# Reading a nanobody interface against a Leucobacter helix-turn-helix protein

The starting design is a nanobody (VHH) that lays one framework face and its CDR3 loop against a helix-turn-helix protein from Leucobacter. All structures and binding effects here come from computation, and experiments would be needed to confirm them.

Target sequence, possibly one domain of the protein: MVPRLHSPAAKTIGLRIREARQALGISMEDLSHLSELSLTSVGKIERGTQSPSAETLVRIASVLEIDPGSLISGLTSRDFGQRSRQYTAREFLREQRAREGAGEDGAAENGTPYRAEPDAS

Starting nanobody: QLQLVESGGGLVQAGGSLRLSCTASGSADRMGWFRQGPGKEREFVATILWESGSIKYVDSVKGRFTISRDNAKNTLYLQMNSLKSEDTAVYYCAAMVSEGGGLKMYWGKGTRVTVSS

The predicted pose of the binder on its target:
């Protein structure tokens, strides 16, 4: 049976946790005990079939003595099975200015276009 | 930024031996070996815990593999004896380095080991 991944990000986080734990030479049972998580949860998190909460990430990182940010470093919304492209705030603001320039109130182009050549600019 | 360069991989018959090396561009707090077999996820092989001096192996290689290092050369070794077909994998060197906020892991590009029957 192949367990379903929670997301590509969950798989990446889980692999990073497992690799750090193993490099330190501690077992999943040790991690479970030290982090006060059930062995089942540790197993699911390491396999990527459960996405840990921020609190759980910090608990695990503290036990492993690693920077919790390193567990999520480089991940974006695309790594969580994004269905449509997520805009950044900068992209959002740039898109808003383009709409304002094209039609200030949705009817600006029916005004006097003569002084401002439409798209020649 | 720590760089790790593995070498020593190759084709070997079952029962044979290989010695892998990993040279680090600088000091690390802990070092170890991982491997990724065909169609599998990367898995732990062996580690040296620098501060305690203790060594750990995955059960499947105990008694056959020996991890060691040369501090003067910043070089980690893996002596692999009695190789089996299931040892076929890309072997990766890993290092843990203290940085602000905790330890950070670095990885080499890997060296391929193929064990034929």
């Amino acid at each position: 049976m192949v367990p379903r991944l929670h997301s590509p990000a969950a798989k990446t986080i889980g692999l990073r946790i497992r690799e750090a734990r193993q490099a330190l030479g501690i077992s999943m049972e040790d991690l479970s005990h030290l982090s006060e998580l059930s062995l089942t949860s540790v197993g699911k998190i390491e396999r990527g079939t459960q996405s840990p909460s921020a609190e759980t990430l910090v608990r695990i990182a503290s036990v492993l003595e690693i920077d919790p940010g390193s567990l999520i470093s480089g991940l974006t919304s695309r790594d969580f099975g994004q269905r449509s492209r997520q805009y950044t705030a900068r992209e959002f603001l740039r898109e808003q200015r383009a709409r304002e320039g094209a039609g200030e109130d949705g009817a600006a182009e029916n005004g006097t276009p003569y002084r401002a050549e439409p798209d020649a600019s | 930024q720590l760089q790790l360069v593995e070498s020593g991989g190759g084709l070997v018959q079952a029962g044979g031996s290989l010695r892998l090396s990993c040279t680090a561009s600088g000091s690390a707090d802990r070092m170890g070996w991982f491997r990724q077999g065909p169609g599998k996820e990367r898995e732990f092989v062996a580690t040296i815990l620098w501060e305690s001096g203790s060594i750990k192996y995955v059960d499947s290689v105990k008694g056959r593999f020996t991890i060691s290092r040369d501090n003067a050369k910043n070089t980690l070794y893996l002596q692999m004896n009695s190789l089996k077909s299931e040892d076929t994998a890309v072997y990766y060197c890993a290092a843990m380095v203290s940085e602000g906020g905790g330890l950070k892991m670095y990885w080499g590009k890997g060296t391929r080991v193929t064990v034929s029957s």

Numbering is sequential along each chain, with no antibody scheme applied. Binder Phe34, Phe44, Met96, Met105 and Trp107 cover a target helix from Glu19 to Leu24, with binder Arg30 and Leu49 also against Leu24. Where that helix ends, binder Thr47 and Lys56 hydrogen-bond to the backbone of target Ala23 and Gly25, respectively.

Salt bridges join binder Glu41 to target Lys11 and Arg18, and binder Arg42 to target Glu19. Binder Leu103 pairs its backbone with that of Glu65 in a neighbouring target loop. Each variant is compared with the incumbent, the best design up to that point.

## Thr47 to Val

With Thr47 changed to Val, the nanobody is predicted to bind much more weakly. Threonine rests on target Ala23 and hydrogen-bonds to its backbone, whereas the variant cannot be placed reliably on the target. Valine has nearly the same shape but no hydroxyl, which suggests that the hydrogen bond matters.

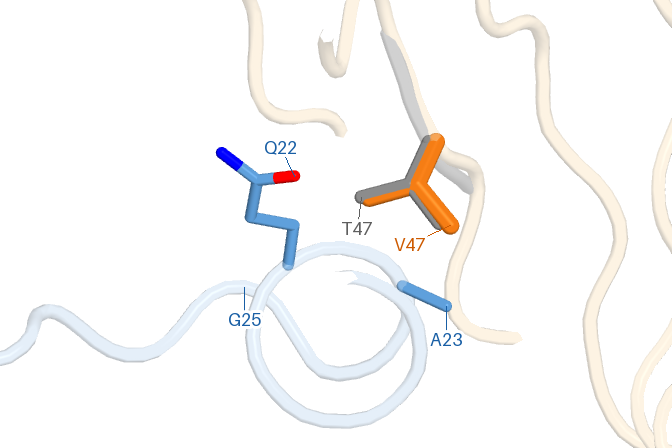
Thr47 to Val, laid onto the incumbent's pose, with the old side chain gray, the new one orange and target Gln22, Ala23 and Gly25 blue. Dashes in these pictures mark polar contacts in a single prediction; some don't hold up in repeat predictions, and the text doesn't count them.

## Leu103 to Val

Leu103 to Val weakens predicted binding. Leucine makes a main-chain hydrogen bond with target Glu65, and the variant yields no trustworthy pose for comparison. Valine has the same backbone groups, but branching so close to the main chain may make the pairing harder to adopt.

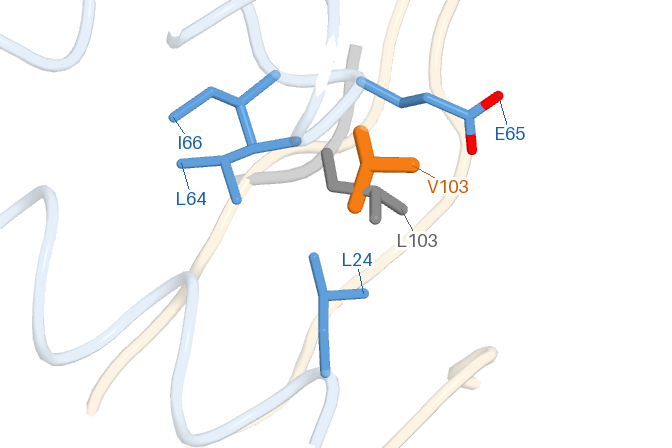
Leu103 to Val beside target Leu24, Leu64, Glu65 and Ile66.

## Leu103 to His

Changing Leu103 to His leaves predicted binding about the same, so leucine stays. Histidine keeps the main-chain pairing with target Glu65, adds another hydrogen bond to its backbone and lies against it, while binder Glu41 loses contact with target Leu15. The position evidently accepts a more polar residue, though extra contacts need not bring a net gain.

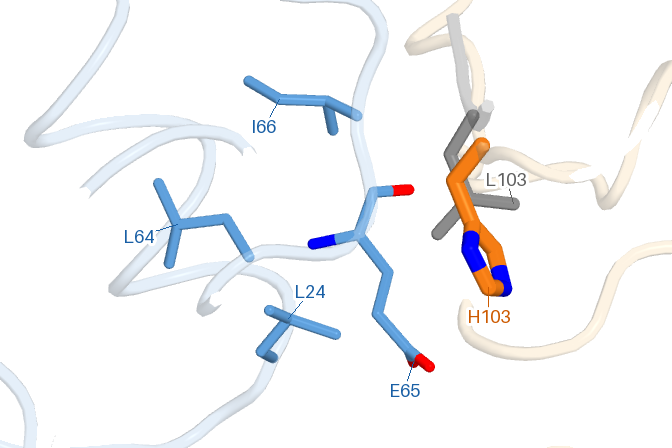
Leu103 to His with target Leu24, Leu64, Glu65 and Ile66.

## Gly101 to Lys

The Gly101 to Lys variant is predicted to bind more tightly and becomes the incumbent. Glycine in this CDR3 position only grazes target Ile66 and Asp67, while lysine settles against Asp67. A positive side chain plausibly suits this acidic loop, although no salt bridge appears in the model.

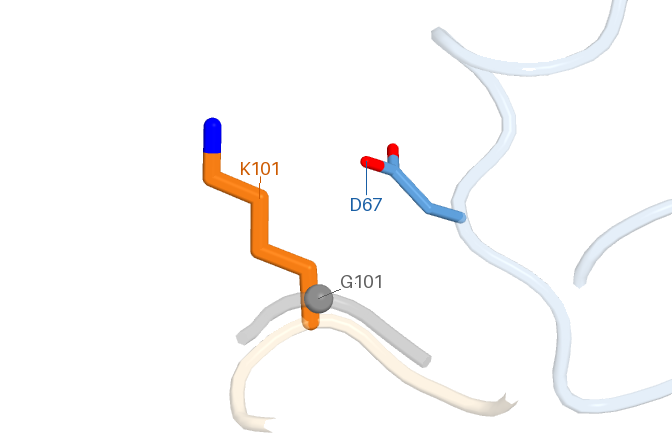
Gly101 to Lys next to target Asp67.

## Met105 to Arg

Predicted binding falls sharply when Met105 is changed to Arg. Methionine lies against target Glu19 in the incumbent, and the variant has no dependable placement. A nearby glutamate can make arginine look attractive, but this spot probably needs nonpolar packing more than an opposite charge.

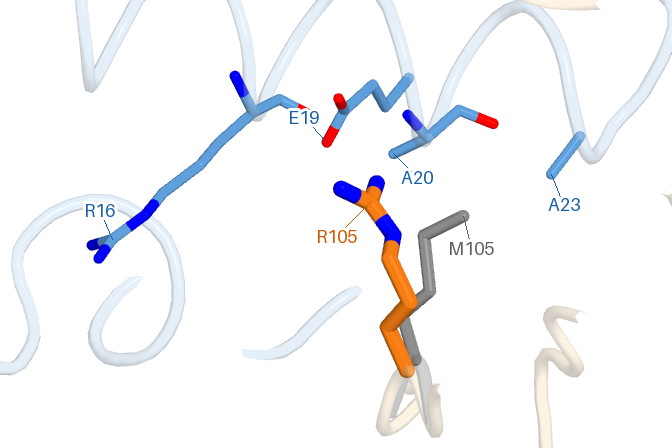
Met105 to Arg, overlaid on the incumbent's pose, with target Arg16, Glu19, Ala20 and Ala23.

## Arg30 to Asn

Arg30 to Asn gives a nanobody expected to bind far more weakly. Like arginine, asparagine touches target Leu24, and it adds a hydrogen bond to the backbone of target Leu64. However, the binder now sits differently, so that bond belongs to another arrangement and cannot be counted as an addition to the old interface.

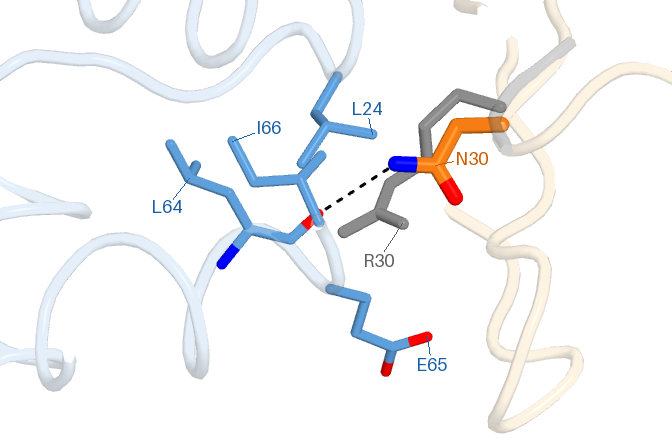
Arg30 to Asn, with the old binder laid onto the new pose, near target Leu24, Leu64, Glu65 and Ile66.

## Arg30 to Leu

The Arg30 to Leu variant is also predicted to bind much more weakly. Arginine's contact with target Leu24 might seem to invite a hydrophobic replacement, yet leucine produces no reliable complex. Together with the asparagine result, this suggests that arginine's reach or its charged tip is important.

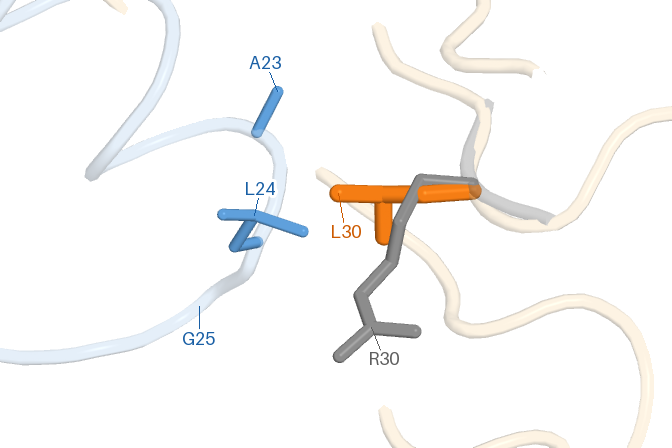
Arg30 to Leu, placed on the incumbent's pose, with target Ala23, Leu24 and Gly25.

## Gly102 to Phe

Gly102 to Phe tightens predicted binding and is carried forward alongside Lys101. Glycine hardly reaches target Glu65, Ile66 and Asp67, whereas phenylalanine lies across Ile66, Asp67 and Pro68. Isoleucine and proline offer nonpolar surface within this acidic stretch, and covering it with a ring is a likely source of the gain.

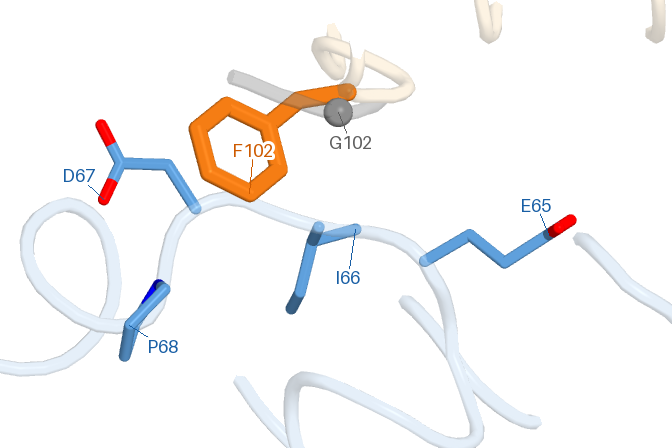
Gly102 to Phe beside target Glu65, Ile66, Asp67 and Pro68.

## Phe102 to Tyr

Phe102 to Tyr makes no appreciable difference to predicted binding. Both rings cover target Ile66, Asp67 and Pro68, and the added hydroxyl finds no hydrogen-bond partner on the target. The incumbent keeps phenylalanine.

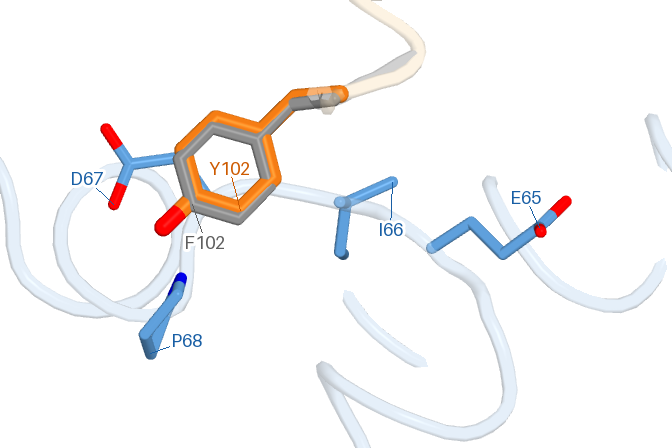
Phe102 to Tyr against the target segment from Glu65 to Pro68.

## Met96 to Asp

Mutating Met96 to Asp is predicted to weaken binding greatly. Methionine sits on target Ala23 and Leu24, which the shorter aspartate scarcely reaches. Binder Glu41 also loses its packing against target Lys11, as does binder Met105 against target Ala20. Aspartate probably leaves a gap while bringing a charge next to side chains that cannot compensate for it.

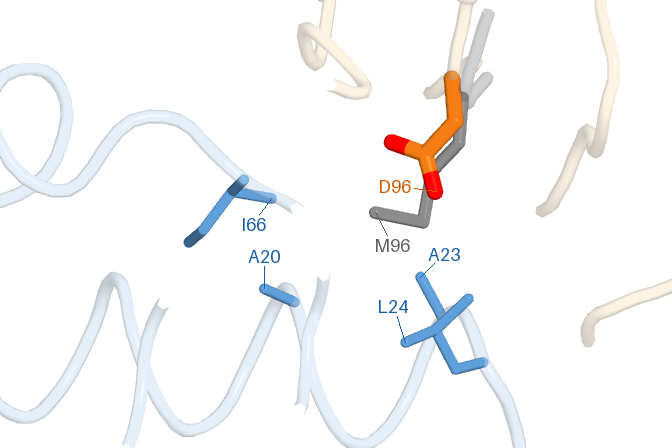
Met96 to Asp among target Ala20, Ala23, Leu24 and Ile66.

## Phe102 to Pro

After Phe102 is changed to Pro, the design is expected to bind much more weakly. Proline still meets target Ile66 and Asp67 but misses Pro68, and binder Glu41 no longer rests against target Lys11. Lost coverage may contribute, but proline also restricts the backbone and removes its amide hydrogen, which could distort CDR3 right beside binder Leu103.

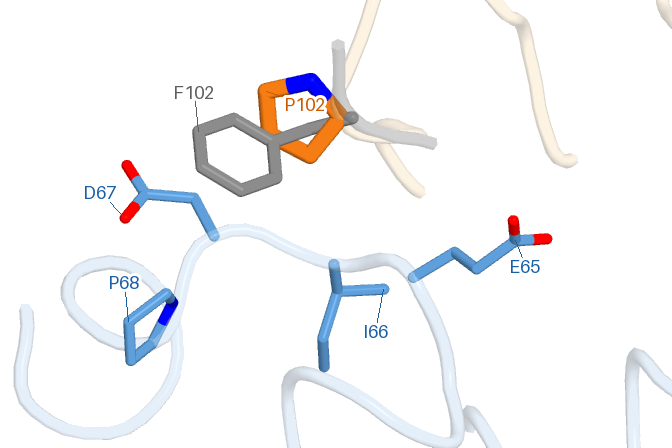
Phe102 to Pro with target Glu65, Ile66, Asp67 and Pro68.

## Met105 to Arg, with Phe102 present

Met105 to Arg is again predicted to bind far more weakly, this time with a pose to inspect. Methionine spans target Glu19, Ala20 and Ala23. Arginine keeps only Glu19 of these, forms no salt bridge with it, and hydrogen-bonds to the backbone of target Arg16. Packing between binder Glu41 and target Lys11 also goes. The new bond seems a poor trade for covering the alanines.

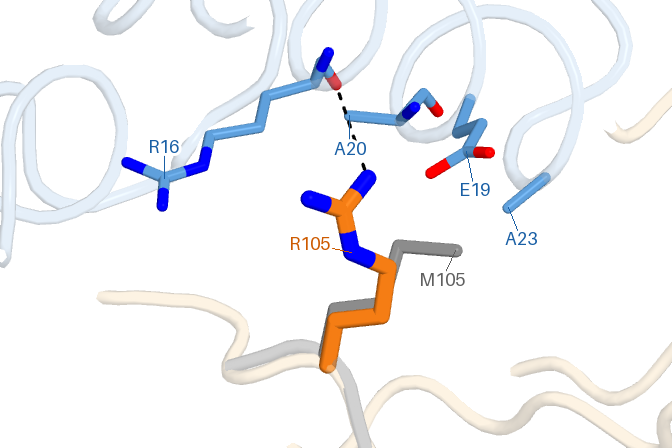
Met105 to Arg near target Arg16, Glu19, Ala20 and Ala23.

## Leu49 to Arg

With Leu49 changed to Arg, the nanobody is predicted to bind more tightly, so Arg49 joins Lys101 and Phe102 in the incumbent. Leucine by now only brushes target Leu24 and Gly25, and arginine makes no persistent contact with the target. The contacts do not explain this gain.

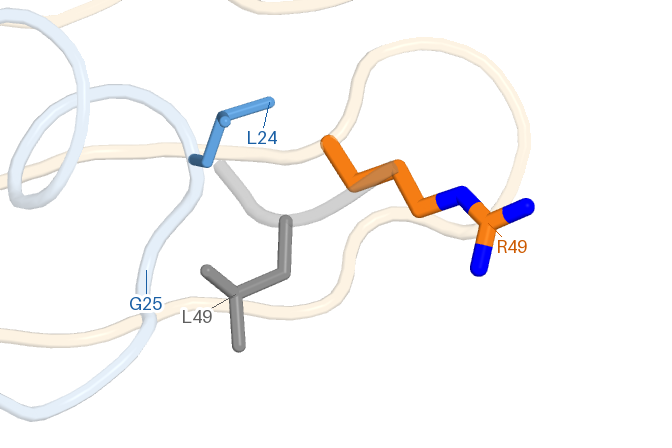
Leu49 to Arg with target Leu24 and Gly25.

## Met96 to Trp

Met96 to Trp causes a large drop in predicted binding. Methionine here contacts target Ala20, Ala23 and Leu24, while tryptophan retains only the alanines. Binder Phe34, Thr47 and Met105 also lose their packing against target Gln22, Ala23 and Glu19, respectively. Such scattered losses suggest that the bulky ring props the binder away from the helix.

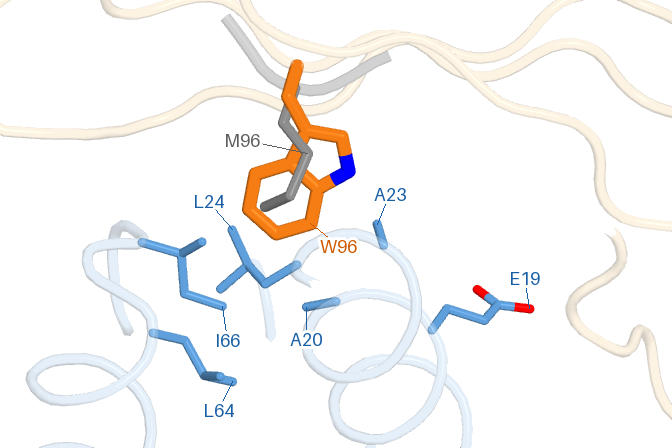
Met96 to Trp amid target Glu19, Ala20, Ala23, Leu24, Leu64 and Ile66.

## Thr47 to Ser

The Thr47 to Ser variant is predicted to bind more weakly. Although serine has a hydroxyl, it only skims target Gln22 and Ala23, losing both threonine's packing and its hydrogen bond to Ala23. Read with the valine result, this implies that the hydroxyl makes the bond while the methyl helps pack and orient it.

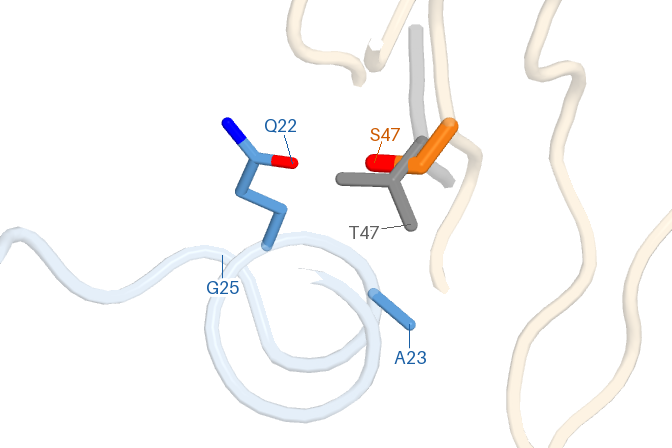
Thr47 to Ser beside target Gln22 and Ala23.

## Phe102 to Tyr, with Arg49 present

Repeating Phe102 to Tyr in this background leaves predicted binding essentially unchanged. Tyrosine once more matches phenylalanine's contacts with target Ile66, Asp67 and Pro68, which points to the shared ring as the useful part. Phenylalanine is retained.

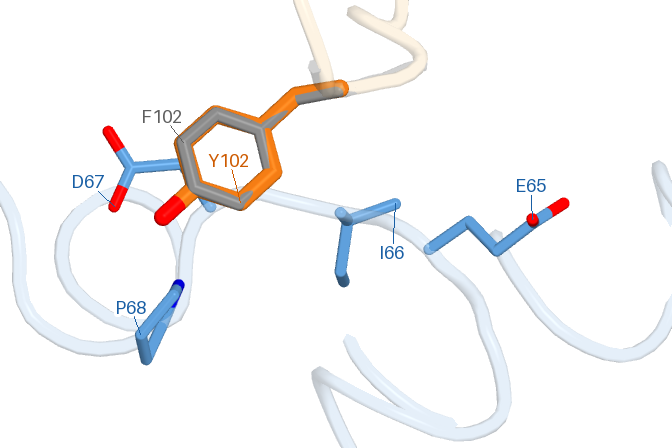
Phe102 to Tyr alongside target Glu65, Ile66, Asp67 and Pro68.

## Met105 to Trp

Changing Met105 to Trp makes predicted binding much weaker. Of methionine's contacts with target Glu19, Ala20 and Ala23, tryptophan keeps only Ala23. Binder Glu41 gains contact with target Leu15, but binder Arg30 loses a hydrogen bond to the backbone of target Leu24. Hydrophobicity alone seems insufficient, perhaps because a rigid ring cannot follow the helix surface as methionine does.

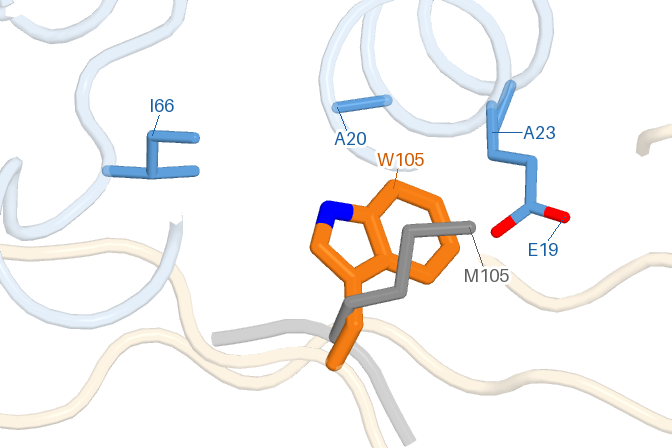
Met105 to Trp with target Glu19, Ala20, Ala23 and Ile66.

## Phe102 to His

Phe102 to His is predicted to bind about as tightly as the incumbent, which stays in place. Histidine keeps the contacts with target Ile66 and Asp67 but gives up Pro68. That contact therefore appears dispensable, and proline's large penalty at this position more likely reflects its backbone constraints or lack of an aromatic face.

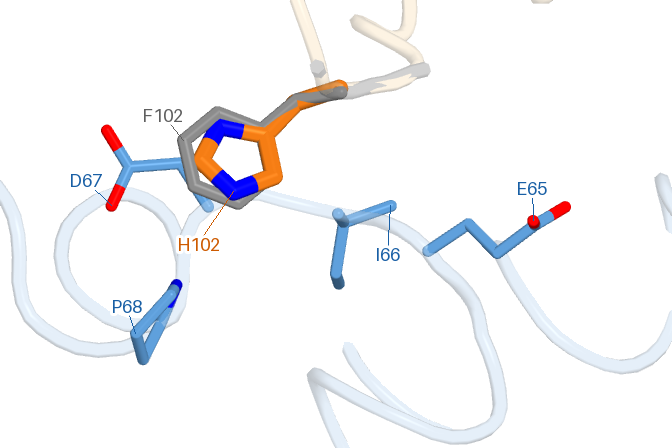
Phe102 to His next to target Glu65, Ile66, Asp67 and Pro68.

## The best design and what this target wants

The best design combines Leu49 to Arg, Gly101 to Lys and Gly102 to Phe. It is predicted to bind much more tightly than the start, and its interface is modelled with confidence.

Its sequence: QLQLVESGGGLVQAGGSLRLSCTASGSADRMGWFRQGPGKEREFVATIRWESGSIKYVDSVKGRFTISRDNAKNTLYLQMNSLKSEDTAVYYCAAMVSEGKFLKMYWGKGTRVTVSS

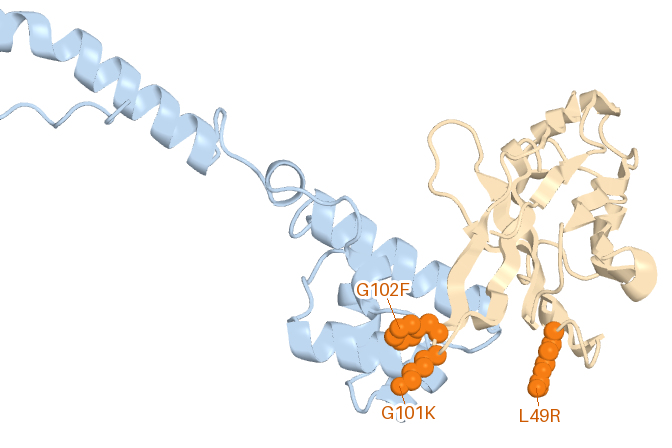
The whole final complex, with the target pale blue, the binder pale orange and the side chains that differ from the start as orange spheres.

The predictions favor slim, flexible, nonpolar side chains over target Ala20, Ala23 and Leu24, supplied by binder Met96 and Met105. They also favor hydrogen bonds to the backbone at the end of that helix, from binder Thr47, Arg30 and Lys56. Binder Phe34, Phe44 and Trp107 add packing, and Glu41 and Arg42 add salt bridges, though these residues and Lys56 are untested by mutation.

Along target Glu65 to Pro68, the favored binder has lysine at 101, an aromatic ring at 102 (Phe, Tyr or His), and a residue at 103 that preserves the backbone pairing (Leu or His). Arginine is preferred to leucine at binder position 49, for reasons that remain unclear.

In the binder, the predictions argue against charged or very bulky replacements for Met96 and Met105, proline at 102, valine at 103 and shorter side chains at 30. At 47, they disfavor even near matches that give up threonine's hydroxyl or its methyl.